Designing a minibinder against cytochrome c oxidase assembly factor 6 homolog

The target was cytochrome c oxidase assembly factor 6 homolog, from Endopterygota.

Target sequence: MSFPSKEERLNCWGSRDKYWKCLDSKSETECKELRKQYEKFCSPQWVKHFDRKREYLKFKEKIEQEGDKSTINSPDDETNHQSKDIV

Starting binder: NKEIKEMLKEAEEVAEEYLKIKKTAKTKKDKELLKMLKDYFKHLMDAMLEDLKENGLEDSKEGKKIIKKMEKYWKKMQ

In silico complex, binder last:
């Protein structure tokens, strides 16, 4: 994995951040154009790393919100699936 | 280099969290978290080792230090 110059970092990290922000509220399909920009500015190796990092951060965020809870963490009226975390 | 130092710091934090949780892991969710932490640490370790190799820094003082630290954590996480 090559480490980028300052300009490359700004463009790659910036496009990553825009894509990640889109994914927080929208589907991958809806964020397709931002994904293209992200892949344009970041090397494939950095894209692989950042995709993996986002998965990690989202999982960690979910665990921290649930804290000390077991696998049963929903209130009675929220026994629905949590599909919005998948986007 | 700044980016590899940042990645090393992240790897250390992930490993330390793994080792802390491993001591008290009981639930299925704890086991899932441990797997995620271990897999992510492996990813970070592989990325740093690949960078050192591509730049011919495996045998440098800084490179050897990084490799030794990563191997030490990885061994503890097995």
């Amino acid at each position: 994995m090559s480490f980028p110059s300052k300009e490359e970092r700004l463009n790659c990290w910036g496009s990553r951040d825009k894509y990640w922000k889109c994914l927080d509220s929208k589907s991958e399909t809806e964020c397709k154009e931002l994904r293209k920009q992200y892949e344009k500015f970041c090397s494939p190796q950095w894209v692989k790393h950042f995709d993996r990092k986002r998965e990690y951060l989202k999982f960690k965020e979910k665990i921290e919100q649930e804290g000390d809870k077991s696998t049963i963490n929903s209130p009675d009226d929220e026994t629905n699936h949590q599909s919005k975390d998948i986007v | 280099n700044k980016e590899i130092k940042e990645m090393l710091k992240e790897a250390e934090e992930v490993a330390e969290e793994y080792l802390k949780i491993k001591k008290t892991a009981k639930t299925k969710k704890d086991k899932e978290l441990l797997k995620m932490l271990k897999d992510y640490f492996k990813h970070l370790m592989d990325a740093m080792l690949e960078d050192l190799k591509e730049n011919g820094l495996e045998d440098s003082k800084e490179g050897k230090k990084i490799i030794k630290k990563m191997e030490k954590y990885w061994k503890k996480m097995q």

All structures and outcomes below were computed predictions, and none was confirmed by experiment.

1. The candidate Lys29Leu/Tyr40Trp/His43Tyr was predicted to bind worse than the starting design, which remained the template. Originally, binder Lys29 formed a salt bridge with target Glu66, Tyr40 lay against target Arg52, Lys53 and Tyr56, and His43 hydrogen-bonded to target His49. The candidate could not be placed reliably, so the lost charge and crowding by larger rings were only possible causes.

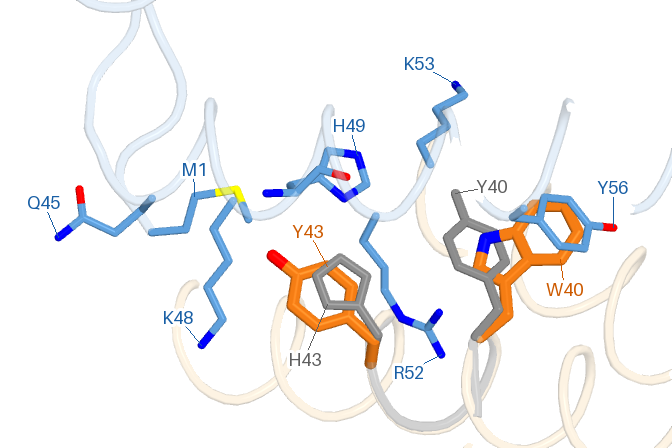
His43Tyr and Tyr40Trp overlaid on the earlier pose near target His49, Arg52 and Tyr56, with old side chains gray, new ones orange and target residues blue. Here and below, any dashes link polar atoms that lie close in one sampled model; some don't hold up in repeat predictions, and the text doesn't count them.

2. With Glu6Ala/Glu10Met/Asp51Tyr, predicted affinity was much lower. The template's Glu6 and Glu10 paired with target Arg9 and Lys53, and its Asp51 touched target Phe3. No dependable arrangement emerged, but removing two acids that faced basic residues plausibly contributed.

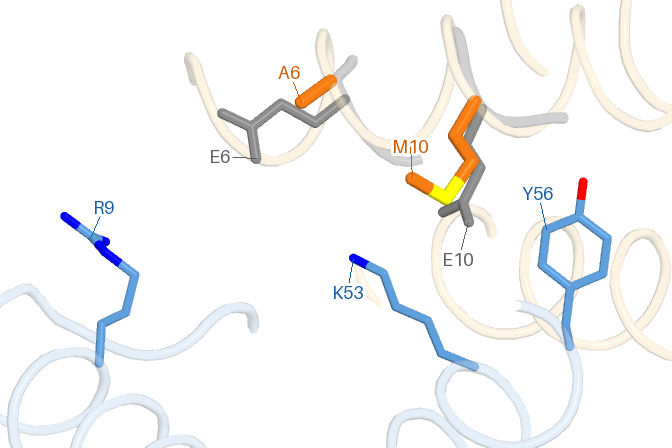
Glu10Met and Glu6Ala beside target Arg9, Lys53 and Tyr56.

3. Ile4Leu/Lys28Leu/Met36Leu was predicted to weaken binding greatly. Binder Ile4 had rested on target Phe3, and Met36 on target Tyr56 and Phe59, while Lys28 had no lasting partner. The new complex was too uncertain to explain the loss, which came even though both contact positions stayed hydrophobic.

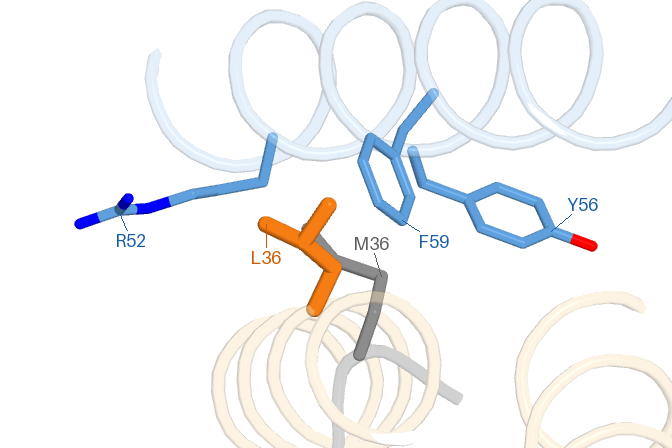
Met36Leu near target Arg52, Tyr56 and Phe59.

4. Glu50Tyr/Glu54Gln was predicted to bind much better and became the template. Binder Glu50 had only grazed target Met1, whereas Tyr50 packed against target Gln45, and Gln54 gave up a hydrogen bond to the target's Met1 backbone. The binder shifted, bringing its Met7, Glu32 and Leu33 against target Trp13, Phe59 and Tyr56, respectively, while losing some contacts with target His49. Broader packing on aromatic residues may have driven the gain, though neither swap was tested alone.

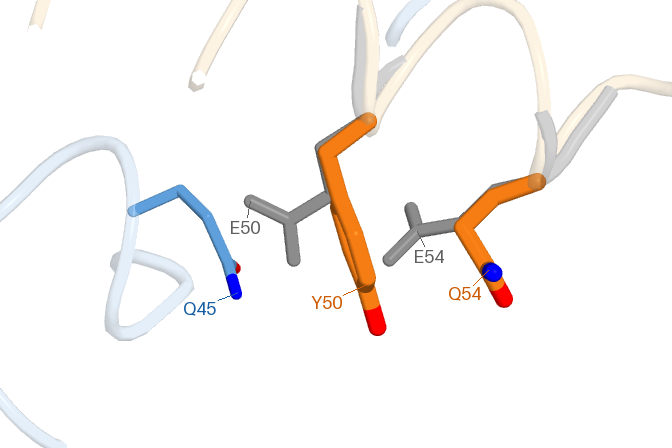
Glu50Tyr and Glu54Gln with target Gln45, the old binder overlaid on the new pose.

5. Predicted affinity was lower for Leu33Ile/Ala47Val/Asp51Glu. In the template, Ala47 sat against target Gln45 and Trp46, and Asp51 hydrogen-bonded to that tryptophan. The binder moved, leaving Val47 and Glu51 with only glancing contacts, while its Ile33 exchanged target Tyr56 for Ile63 and Ile72. The larger side chains perhaps fitted poorly around target Trp46.

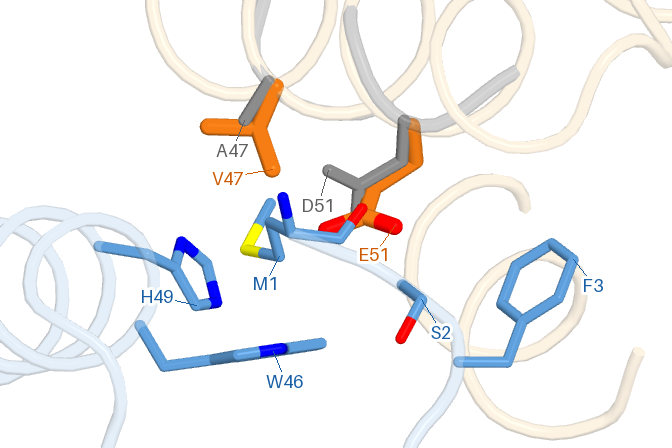
Asp51Glu and Ala47Val near target Phe3, Trp46 and His49, the old binder overlaid on the new pose.

6. Glu10Gln/Lys29Phe/Asp51Tyr was predicted to bind far worse. The first two swaps removed salt bridges to target Lys53 and Glu66. In a shifted complex, binder Phe29 leaned on target Ile63, and Tyr51 met target Trp46 without the aspartate's hydrogen bond. The added rings apparently could not replace those polar interactions.

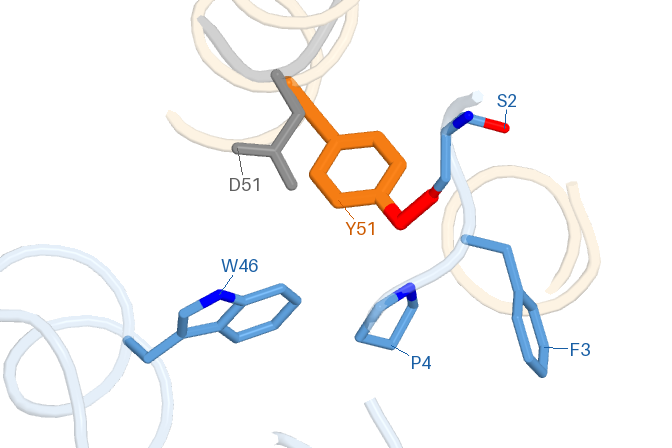
Asp51Tyr near target Phe3 and Trp46, the old binder overlaid on the new pose.

7. Glu3Met/Glu13Arg/His43Ala was predicted to strengthen binding, and all three swaps joined the template. Binder Met3 kept the glutamate's contact with target Arg9 and also reached target Trp13 and Val87, suitable partners for a flexible nonpolar chain. Binder Ala43 touched target Lys48, His49 and Arg52, as the histidine had, and Arg13 made no stable contact. Extra packing at position 3 or reduced bulk at 43 could have accounted for the gain.

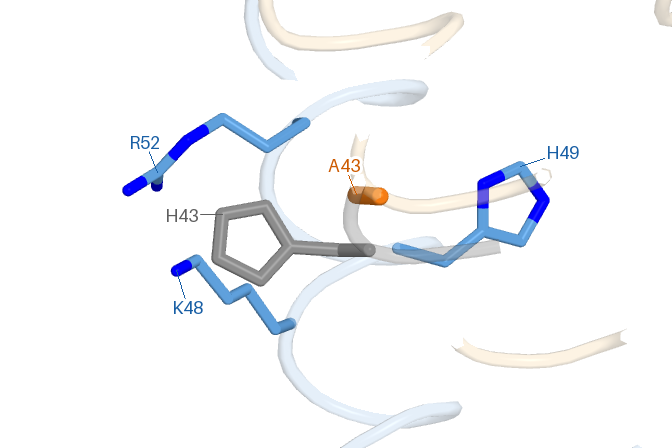
His43Ala facing target Lys48, His49 and Arg52.

8. For Glu10Leu/Tyr50Arg, predicted affinity was far lower. Binder Leu10 found target Val87 but could not keep the salt bridge to target Lys53. Binder Arg50 still lay against target Gln45. The lost charge pair was again a likely cause, although removing the ring at position 50 may also have mattered.

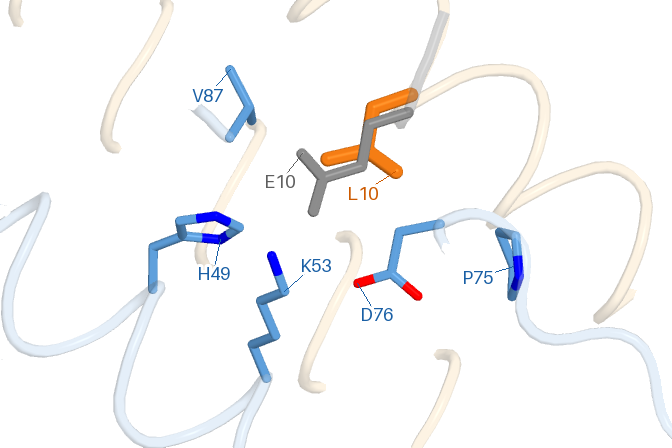
Glu10Leu near target His49, Lys53 and Val87.

9. Glu32Asp/Ala43Leu/Met48Ala was predicted to weaken binding sharply. The template's Glu32 rested on target Phe59, and its Met48 only brushed target Trp46. The candidate had no trustworthy placement, but leucine may have been too large where binder Ala43 had fitted against target Lys48, His49 and Arg52.

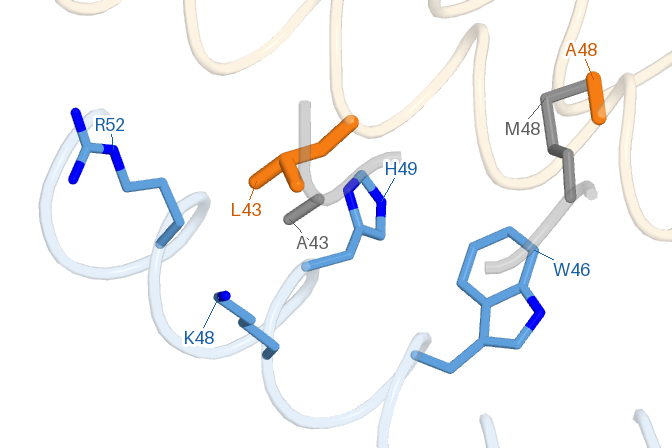
Ala43Leu and Met48Ala with target Trp46, Lys48, His49 and Arg52.

10. The candidate Met3Leu/Glu10Thr/Met36Trp was predicted to bind much worse. Its position on the target was unresolved, leaving only the old contacts as clues. Threonine lacked the charge that had paired with target Lys53, tryptophan added bulk where methionine had met target Glu55 and Phe59, and leucine changed the shape facing target Trp13.

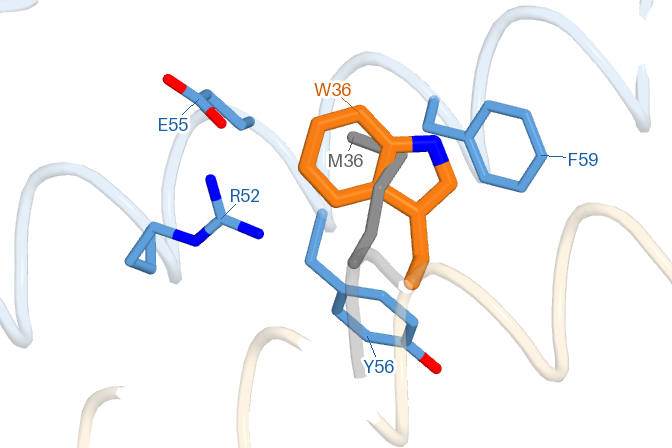
Met36Trp beside target Glu55, Tyr56 and Phe59.

11. Ile4Phe/Val14Ile/Tyr50His left predicted affinity about the same, and the template was kept. Binder Phe4 and His50 preserved the contacts with target Phe3 and Gln45, and position 14 still had no steady partner. Binder Met7 lost its contact with target Trp13, suggesting that this interaction was dispensable.

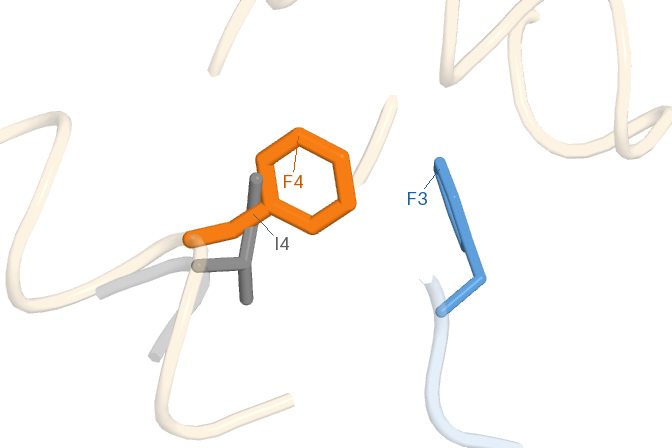
Ile4Phe next to target Phe3.

12. With Glu17Ile/Met36Tyr/Leu44His, predicted affinity was much lower. Binder Ile17 lost only a marginal contact with target Tyr56. Binder Tyr36 added that tyrosine to the methionine's partners, and His44 gained a hydrogen bond to target His49 while keeping the leucine's packing. These contacts did not explain the drop.

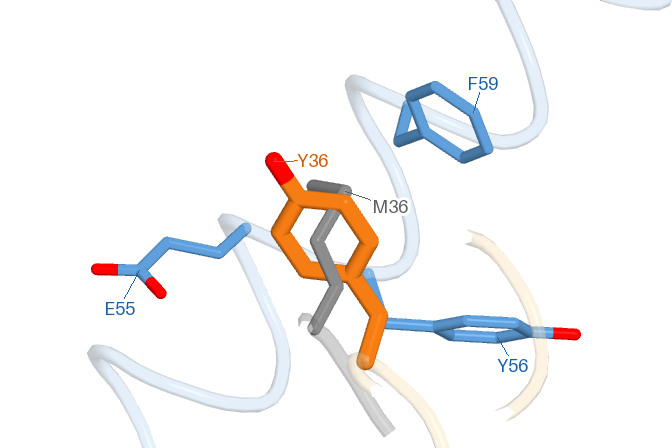
Met36Tyr among target Glu55, Tyr56 and Phe59.

13. Ile4Pro/Met7Arg/Asp46Met was predicted to bind far worse. Binder Met7 had lain against target Trp13 and Trp46. Arginine kept only the latter and brought a positive charge near target Arg16 and Lys53, probably causing repulsion. Binder Pro4 still touched target Phe3 but may have strained its own helix, while position 46 stayed peripheral.

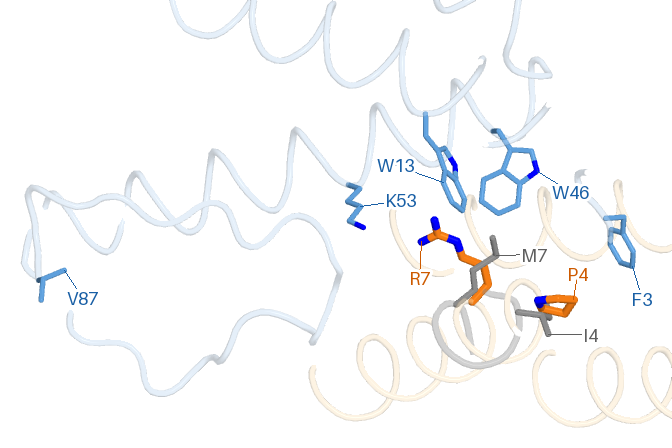
Met7Arg and Ile4Pro near target Phe3, Trp13, Trp46 and Lys53.

14. Glu32Asp/Tyr50Asp/Asn55Glu was predicted to weaken binding. The two aspartates retained contact with target Phe59 and Gln45, and binder Glu55 merely skimmed the target's N-terminal loop. The shorter side chains may have buried less surface, though the largely unchanged partners gave no clear answer.

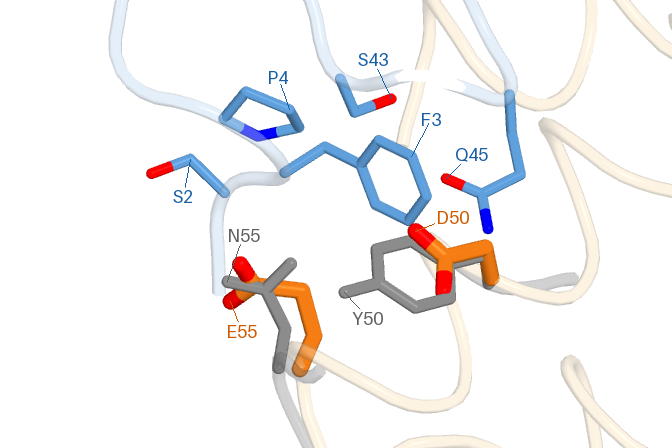
Asn55Glu and Tyr50Asp with target Ser2, Phe3, Pro4 and Gln45.

15. Predicted affinity was lower with Asp39Arg/Leu44Gly. Binder Asp39 had hardly touched target Arg52. Arginine made fuller contact and a salt bridge to target Glu55, but set two positive charges close together. Binder Gly44 made a backbone hydrogen bond to target His49 but lost the leucine's packing on target Trp46 and His49. Repulsion, or glycine's tendency to loosen helices, may have outweighed the new bonds.

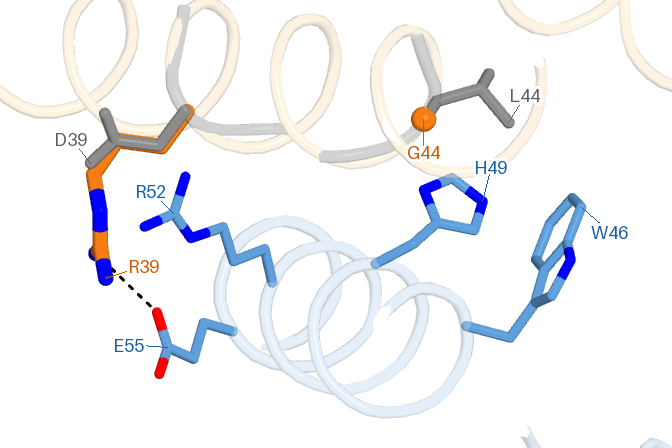
Asp39Arg and Leu44Gly facing target Trp46, His49, Arg52 and Glu55.

16. Met36Ile/Leu44Ser was predicted to bind about as well as the template, which was retained. Binder Ile36 kept target Glu55 and Phe59 and added target Tyr56. Binder Ser44 traded the leucine's packing for a hydrogen bond to target His49. A large nonpolar residue therefore seemed optional at 44, unless the two swaps offset each other.

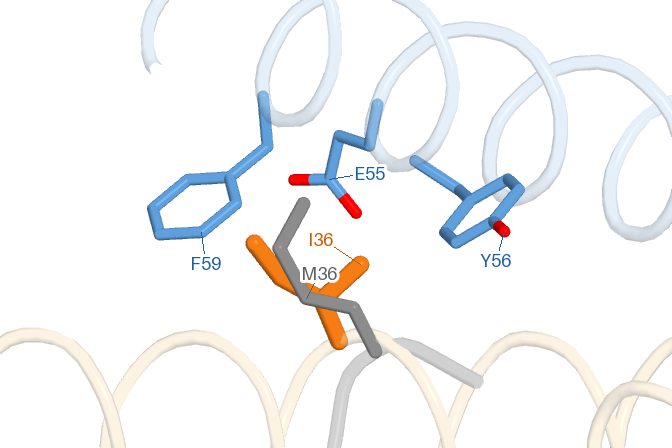
Met36Ile against target Glu55, Tyr56 and Phe59.

The best design was candidate 7, which carried Glu3Met/Glu13Arg/His43Ala/Glu50Tyr/Glu54Gln. Its interface was modelled with confidence, and its predicted affinity was much higher than that of the starting design.

Final binder: NKMIKEMLKEAERVAEEYLKIKKTAKTKKDKELLKMLKDYFKALMDAMLYDLKQNGLEDSKEGKKIIKKMEKYWKKMQ

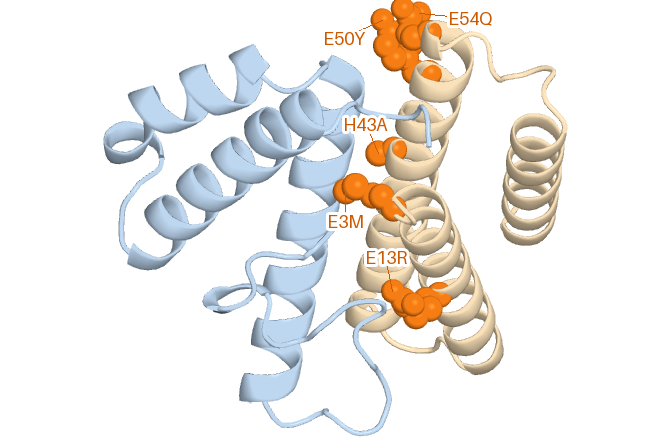
The final complex, with the target pale blue, the binder pale orange and side chains that differ from the start as orange spheres.

Overall, the predictions favored a binder that covered the target's aromatic residues with nonpolar side chains. On the first helix, Met3, Ile4 and Met7 together covered target Phe3, Trp13 and Trp46. On the second, Leu33, Met36, Leu37 and Tyr40 covered target Tyr56 and Phe59. Small residues were favored at binder positions 43 and 47, as was a ring at 50 against target Gln45, either tyrosine or histidine.

The predictions also favored keeping three polar pairings: binder Glu10 with target Lys53, binder Lys29 with target Glu66, and binder Asp51 with target Trp46. Every candidate that replaced one of these binder residues had lower predicted affinity. Other features to avoid in the binder appeared to be positive charge at 7 or 39, large aromatics at 36, and proline or glycine within the helices. Because swaps always came in groups, each of these preferences remained an inference.